Engineer: How does an antibody grip a largely helical surface where acidic side chains crowd around a few nonpolar ones? That is the problem at this site on the chromosome partitioning protein ParA from Gammaproteobacteria.

The target sequence, possibly a single domain, is: MPEQQLRAQLEALQQTLDDPEFDLSAEERRSLEELANNLEARLLVSEANEESVADPSLADGINLLVEDFAERYPTLSATLRNVVQTLSNMGI

The starting antibody Fv is: VH: QVQLVQSGAEVKKPGASVKVSCKAFGYIEYKDPVHWVRQAPGQGLEWVGWIFLENGLANYAQKFQGRVTMTRDTSISTAYMELSRLRSDDTAVYYCARPGEGPSALGIWGQGTMVTVSS VL: DIQMTQSPSSVSASVGDRVTIACRASESIRRKLNWYQQRPGKAPQLLIYAADTLESGVPSRFSGSGSGTDFTLTINSLQPEDFATYYCQQGRRLLLTFGGGTKLEIK

Co-folded model of the target and the binder:
């Protein structure tokens, strides 16, 4: 189910943020942490009241991060790409 | 920089509602939530809920579910918290707060709004 | 919900002393532990985020340590303005929880 997929992707993102092997700038770390909070917020709202609201600006922002990390951290970039697909499947 | 300015103190009777405002001045990251935290006299900090200014998504502590509503008006950079069916144990200072440098930490706090519920 | 346990609930100390305050989480919060100072009649102020990172403008006599479930705040060489209540808070989940607080009083 899309909520389960998004929760797994959120966990993977949070593990990346905790992994010292990832040399992230302060700005990059902030952007990824803000994304993680936004994804958690979406999961909590979905689990509580089953609303889905399209947000093209969220997907656009994630796609910029996909591009930014494509060469340095391809696994992170792939996770972010999967987040965009999962959000689309949830109607976000 | 960023400042949060809250509405003034309120005195209410049991059963009434109160609506507290929190206006942001300066640069605002709309992708961060605004949190509401309360503190009864002589007590610790109690989280009430959050709202995202960007999209109005909100979530509440289970204790307040059904009695609290959080809203926002992005045109004036203001978040609101409304608490209904007030009881004497809702007497507290209500703070709004948001992330500063650390997005999981509350770096910016409003001055607090005292809400007194008495018969 | 993640429970946060603070100890001690109060401590008496003198100016110049070193004080350590403990905070324990009911499950791992990795390094997502924040510390706040609250002076009487004032809003809380963030001191430390991400377990050990000082917020801008916070004096270097404050330090944080820990990861997982056990965390400490240390205040070296206490100053008169440090007599306040201190709270820990987990930032692992958006459903925030705070420790019960530690009141630091002048001896």
């Amino acid at each position: 189910m899309p909520e389960q997929q998004l929760r797994a992707q959120l966990e993977a993102l949070q593990q990346t943020l905790d992994d010292p092997e990832f040399d992230l700038s302060a700005e990059e770390r902030r952007s990824l942490e803000e994304l993680a909070n936004n994804l958690e917020a979406r999961l909590l709202v979905s689990e509580a009241n089953e609303e889905s609201v399209a947000d093209p600006s969220l997907a656009d922002g994630i796609n910029l991060l996909v591009e930014d990390f494509a060469e340095r951290y391809p696994t992170l970039s792939a996770t972010l790409r999967n987040v965009v697909q999962t959000l689309s499947n949830m109607g976000i | 920089q960023v400042q949060l300015v809250q509405s003034g103190a309120e005195v209410k009777k049991p059963g009434a509602s109160v609506k507290v405002s929190c206006k942001a001045f300066g640069y605002i990251e709309y992708k961060d939530p605004v949190h509401w935290v309360r503190q009864a006299p002589g007590q610790g900090l109690e989280w009430v809920g959050w709202i995202f200014l960007e999209n109005g998504l909100a979530n509440y502590a289970q204790k307040f579910q059904g009695r609290v509503t959080m809203t926002r008006d992005t045109s004036i950079s203001t978040a609101y918290m409304e608490l209904s069916r007030l009881r004497s144990d809702d007497t507290a200072v209500y703070y709004c707060a948001r992330p500063g440098e650390g997005p999981s930490a509350l770096g910016i706090w409003g001055q607090g709004t005292m809400v007194t519920v008495s018969s | 919900d993640i429970q946060m346990t603070q100890s001690p609930s109060s401590v008496s100390a003198s100016v110049g002393d070193r004080v350590t305050i403990a905070c324990r989480a009911s499950e791992s919060i990795r390094r997502k532990l924040n510390w706040y100072q609250q002076r009487p009649g004032k809003a809380p102020q963030l001191l430390i985020y991400a377990a050990d990172t000082l917020e801008s403008g916070v004096p270097s006599r404050f330090s944080g340590s820990g990861s997982g479930t056990d965390f400490t705040l240390t205040i070296n060489s206490l100053q008169p303005e440090d007599f306040a209540t201190y709270y820990c808070q987990q930032g692992r989940r958006l459903l925030l929880t705070f420790g019960g607080g530690t009141k630091l009083e002048i001896k």

Analyst: Every structure and outcome here reflects a computed picture of the interface rather than a measurement. HC and LC mark the antibody's heavy and light chains, each numbered sequentially rather than by an antibody scheme. The parent is the best design so far.

Engineer: What does HC Glu101→Asp do in CDR-H3?

Analyst: It matches the parent in silico and is not kept. Both residues hydrogen-bond to target Arg30 through the backbone, which probably makes side-chain length unimportant.

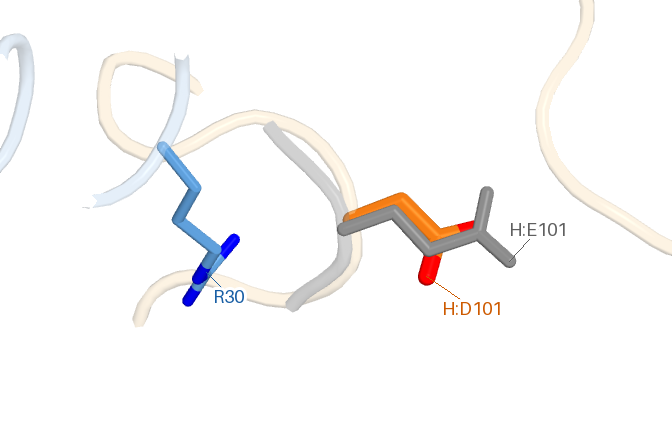
HC Glu101→Asp beside target Arg30, with the old side chain gray, the new one orange and the target blue. Here and below, any dashes link polar atoms that lie close in one sampled model; a bond that most other predictions lack is treated as absent in the text.

Engineer: And HC Pro103→Tyr, in the same loop?

Analyst: The two are level in silico, so proline stays. Proline rests against target Arg30 and Glu33 and makes a backbone hydrogen bond to Asn37. Tyrosine covers those residues plus target Glu34, but that bond disappears, as does the salt bridge from LC Lys32 to target Glu33. Broader packing may offset the polar losses.

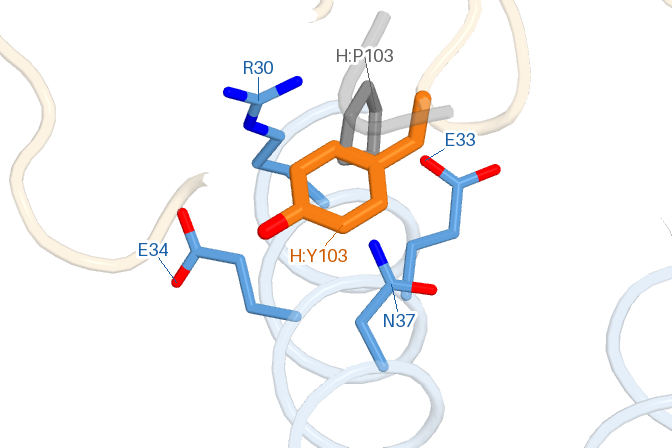
HC Pro103→Tyr with target Arg30, Glu33, Glu34 and Asn37.

Engineer: How does HC Asn59→His fare in CDR-H2?

Analyst: It outperforms the parent in silico and is carried forward. Asparagine only grazes target Leu44 and Ala48, whereas histidine packs against Leu44, and HC Leu57 now reaches target Ala41. The ring plausibly covers this nonpolar patch better than a small amide.

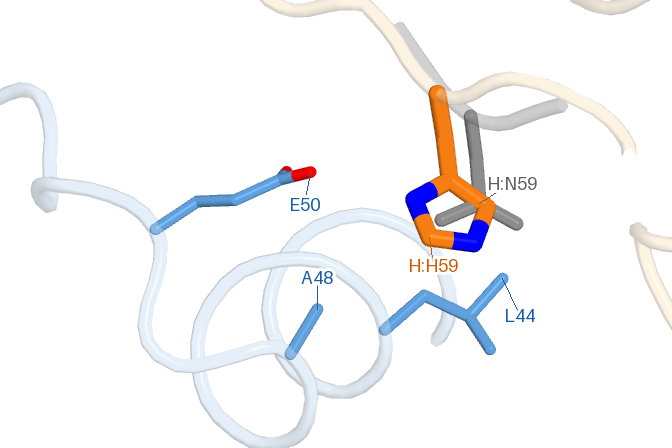
HC Asn59→His with target Leu44, Ala48 and Glu50.

Engineer: What about HC Pro103→Phe?

Analyst: This underperforms in silico. Like tyrosine, phenylalanine adds target Glu34 to the packing and gives up the backbone bond to Asn37. HC Lys31 and HC Phe52 also lose touch with target Asn38. The two rings make the same contacts, in different parents, so local packing does not explain why only this one falls behind.

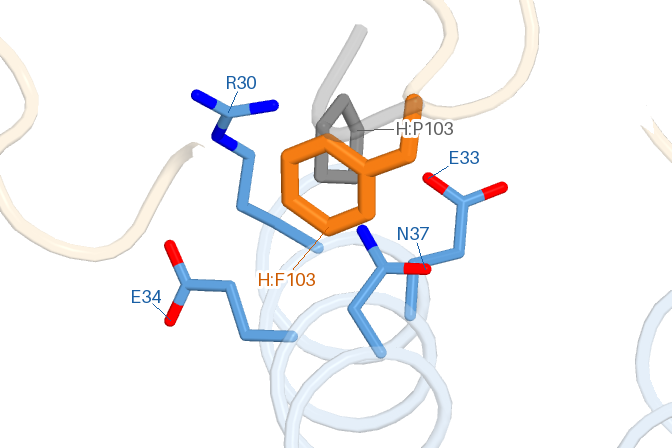
HC Pro103→Phe with target Arg30, Glu33, Glu34 and Asn37.

Engineer: In CDR-L1, what comes of LC Arg30→Trp?

Analyst: A tie in silico, and arginine remains. Its salt bridge to target Asp18 gives way to tryptophan lying across target Glu11, Gln14, Gln15 and Asp18. That wider surface may compensate for the charge pair. HC Phe52 leaves target Asn38 and HC Glu54 loses its hydrogen bond to target Ser57, with no net penalty.

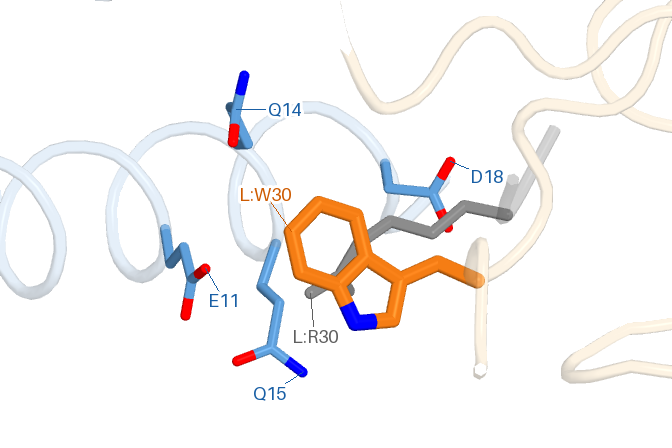
LC Arg30→Trp with target Glu11, Gln14, Gln15 and Asp18.

Engineer: What happens with HC Phe52→Met in CDR-H2?

Analyst: It underperforms by a wide margin in silico. Methionine still meets target Asn38 and Ala41, but HC Leu57 slips off Ala41, and new light-chain salt bridges to target Glu11 do not rescue the design. A flexible side chain may support this region less well than a flat, rigid ring.

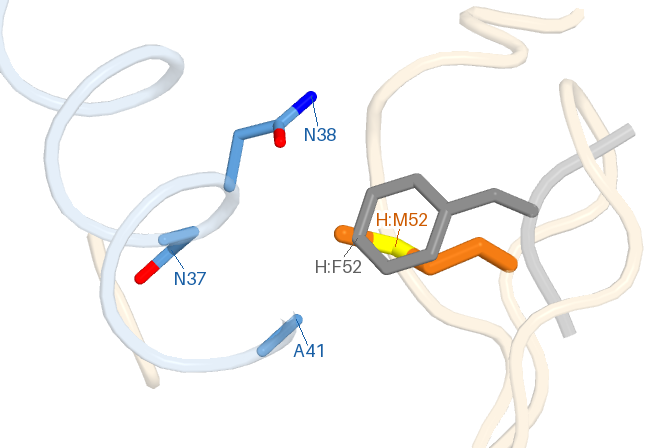
HC Phe52→Met with target Asn37, Asn38 and Ala41.

Engineer: And HC Phe52→Asn?

Analyst: That also underperforms heavily in silico. The complex has no reliable predicted arrangement, so new contacts cannot be described. Presumably a small polar amide cannot replace the ring against target Asn38 and Ala41.

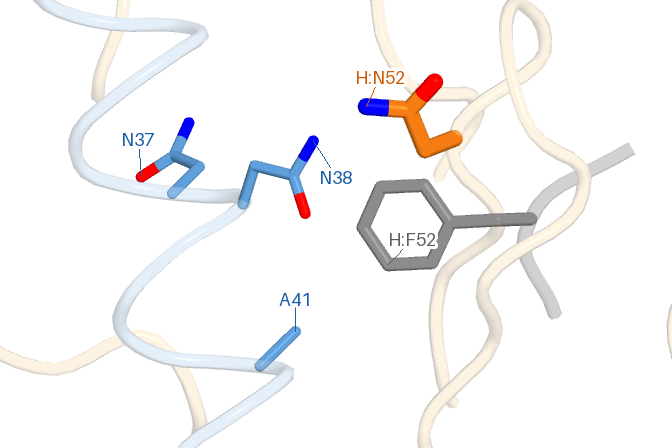
HC Phe52→Asn with target Asn37, Asn38 and Ala41.

Engineer: How does LC Lys32→Phe, in CDR-L1, compare?

Analyst: In silico it greatly underperforms the parent. Lysine pairs with target Glu33, while phenylalanine merely brushes target Asp18. HC Gly100 also loses its backbone bond to target Arg30. The likely cost is removing a charge partner with little packing in return, although the HC Pro103→Tyr trial loses the same bridge and holds level.

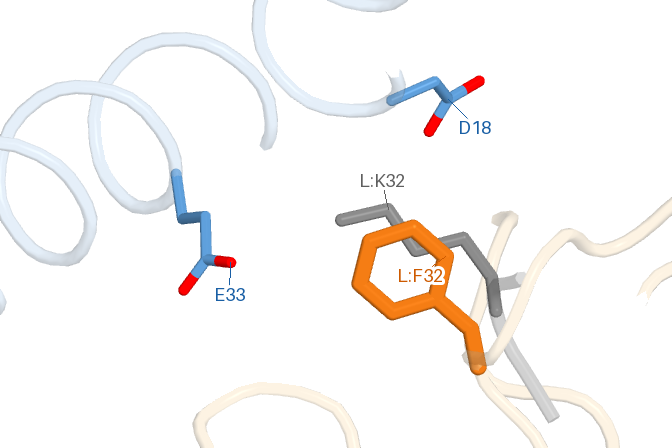
LC Lys32→Phe with target Asp18 and Glu33.

Engineer: What does HC Ser104→Asn do in CDR-H3?

Analyst: It underperforms in silico. Serine hardly reaches target Asn37 and asparagine hydrogen-bonds to it, but the losses elsewhere include the backbone bond from HC Gly100 to target Arg30. The larger residue may gain its bond by shifting the loop.

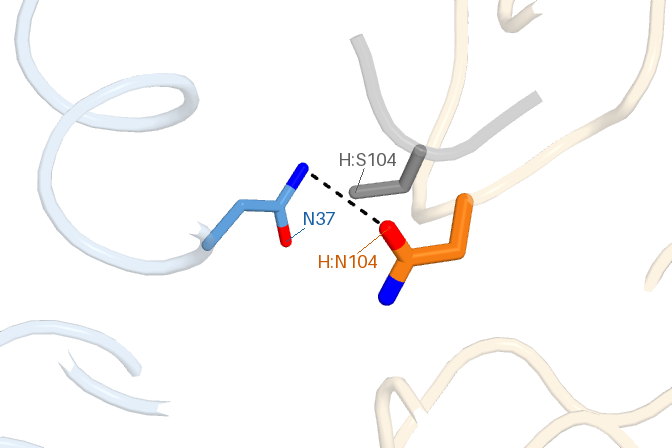
HC Ser104→Asn with target Asn37.

Engineer: And HC Trp50→Tyr in CDR-H2?

Analyst: Tyrosine underperforms tryptophan in silico. It keeps the contact with target Ala41 and adds Leu44, but HC Phe52 moves from target Asn38 to Asn37, and HC Lys31 loses its bond to Asn38. The larger indole may help position its neighbours.

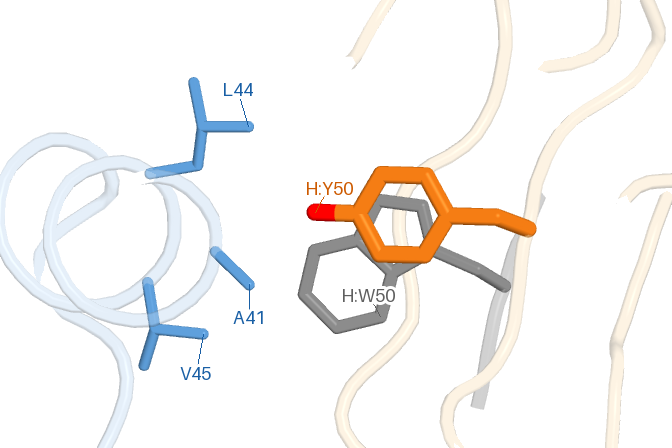
HC Trp50→Tyr with target Ala41, Leu44 and Val45.

Engineer: What of HC Glu101→Asp now that the parent carries HC His59?

Analyst: Again it draws level in silico, and glutamate stays. The backbone bond to target Arg30 persists with either acid.

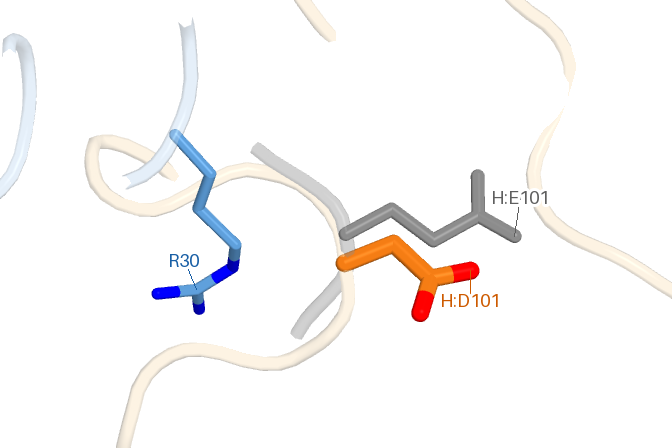
HC Glu101→Asp with target Arg30.

Engineer: How does HC Phe52→Leu turn out?

Analyst: It underperforms sharply in silico. Leucine only skims target Asn38 and Ala41, where phenylalanine sits snugly, and HC Leu57 again loses Ala41. Taken with methionine and asparagine, this suggests that the position needs an aromatic shape and that hydrophobicity alone is insufficient.

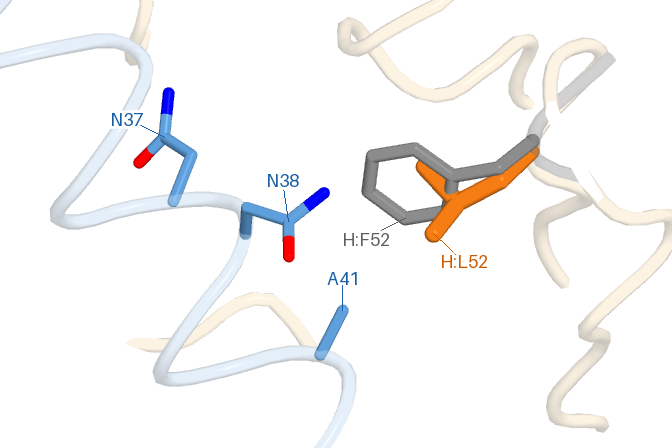
HC Phe52→Leu with target Asn37, Asn38 and Ala41.

Engineer: In CDR-L3, what about LC Leu94→His?

Analyst: The mutation underperforms by a large margin in silico. Histidine still lies against target Asn37, Glu40 and Ala41, but the backbone hydrogen bond to Glu40 is gone, as is the one from HC Lys31 to target Asn38. A polar ring may fit here in a way that displaces the backbone.

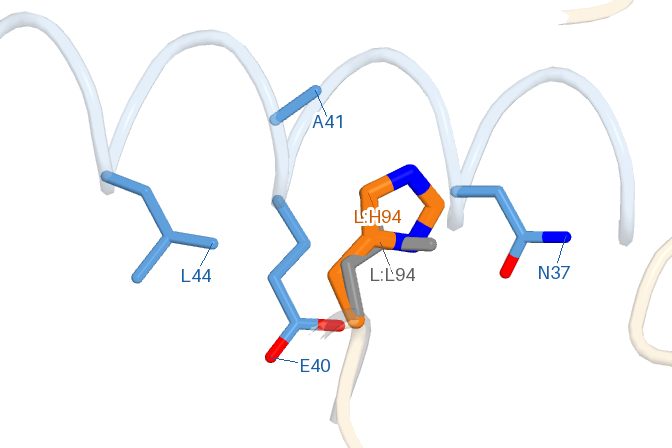
LC Leu94→His with target Asn37, Glu40, Ala41 and Leu44.

Engineer: And HC Leu57→Asp in CDR-H2?

Analyst: It performs about like the parent in silico, so leucine is retained. Leucine covers target Ala41, Arg42 and Val45, and aspartate keeps only Val45. Gains elsewhere may compensate, as HC Trp50 reaches target Leu44 and HC Ser104 hydrogen-bonds to target Glu33.

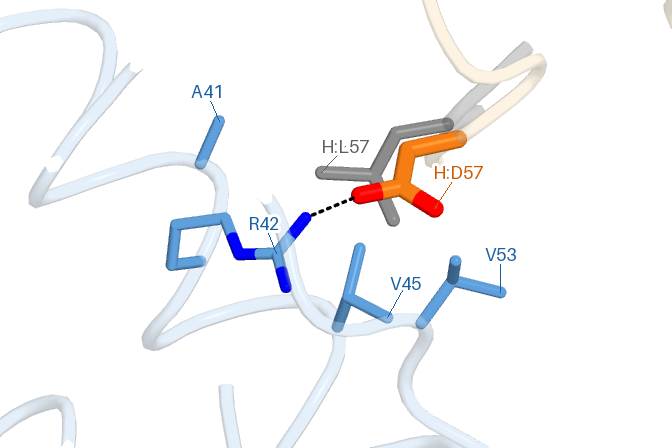
HC Leu57→Asp with target Ala41, Arg42, Val45 and Val53.

Engineer: What follows from LC Arg93→Leu in CDR-L3?

Analyst: This variant outperforms in silico and becomes the parent. The arginine sits near target Arg7, putting positive charges together. Leucine is neutral and lightly touches target Glu40, while HC Ser104 gains a hydrogen bond to target Asn37. Relief of repulsion seems a likelier cause than leucine's own packing.

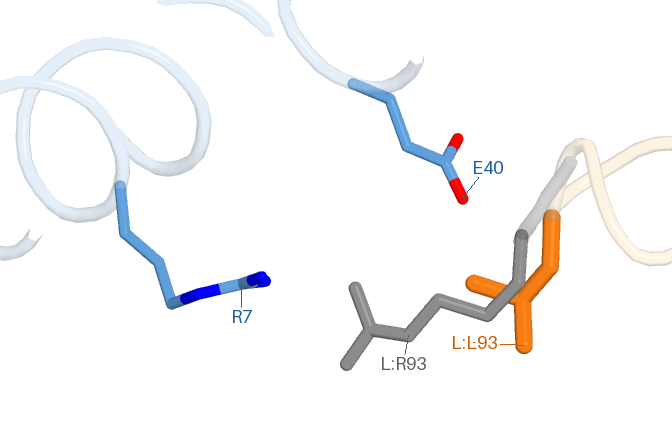
LC Arg93→Leu with target Arg7 and Glu40.

Engineer: How does HC Phe52→Tyr fare?

Analyst: Tyrosine outperforms the parent in silico and is kept. The ring still lies against target Asn38 and Ala41. HC Asn55 now meets target Val53, and framework residue HC Gln65 hydrogen-bonds to target Glu50, although HC Lys31 loses its bond to target Asn38. The hydroxyl has no evident partner, so the benefit may be indirect.

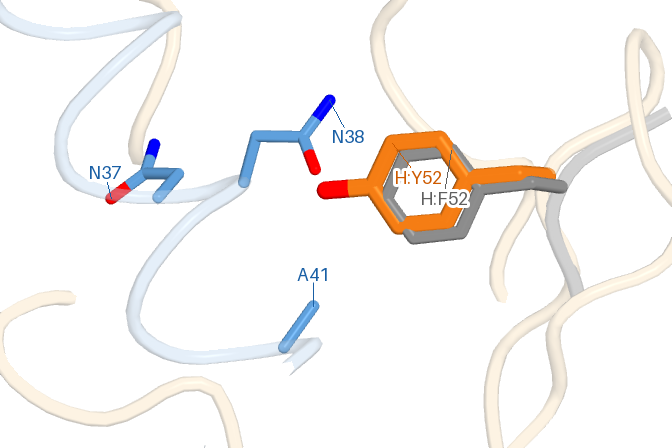
HC Phe52→Tyr with target Asn37, Asn38 and Ala41.

Engineer: Which design stands highest overall?

Analyst: The one carrying HC Phe52→Tyr/HC Asn59→His/LC Arg93→Leu. It far outperforms the start in silico, and its interface is predicted with confidence. In that structure HC His59 also hydrogen-bonds to target Glu50, and LC Leu93 settles against target Glu40.

Its sequence is: VH: QVQLVQSGAEVKKPGASVKVSCKAFGYIEYKDPVHWVRQAPGQGLEWVGWIYLENGLAHYAQKFQGRVTMTRDTSISTAYMELSRLRSDDTAVYYCARPGEGPSALGIWGQGTMVTVSS VL: DIQMTQSPSSVSASVGDRVTIACRASESIRRKLNWYQQRPGKAPQLLIYAADTLESGVPSRFSGSGSGTDFTLTINSLQPEDFATYYCQQGRLLLLTFGGGTKLEIK

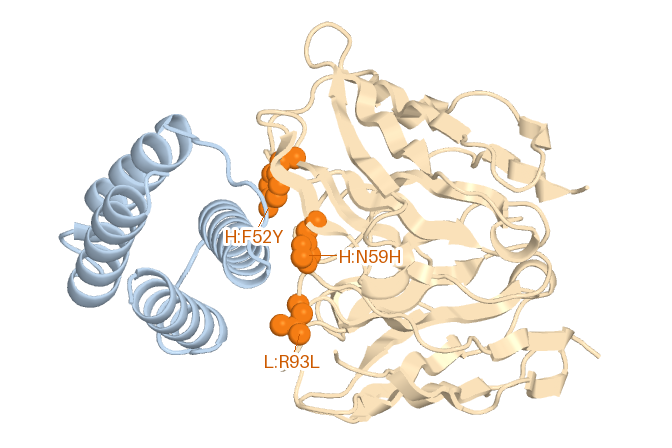
The whole final complex, with the target pale blue, the binder pale orange and side chains that differ from the start as orange spheres.

Engineer: So what does this target want from a binder?

Analyst: The predictions favor well-fitted packing along the target helix from Asn37 to Leu44. That means an aromatic ring at HC 52, preferably tyrosine, with tryptophan at HC 50, histidine at HC 59 and leucine at LC 94. Around that core, they favor a positive LC Lys32 facing target Glu33 and a neutral residue at LC 93, where arginine approaches target Arg7. In CDR-H3, compact HC Pro103 and HC Ser104 go with intact backbone bonds to target Arg30 and Asn37, and the larger replacements bring no gain.

HC 57, HC 101 and LC 30 tolerate the substitutions tried. The changes most worth avoiding, given their predicted cost, are removing the ring at HC 52, replacing the LC 32 charge with a nonpolar ring, and putting histidine at LC 94.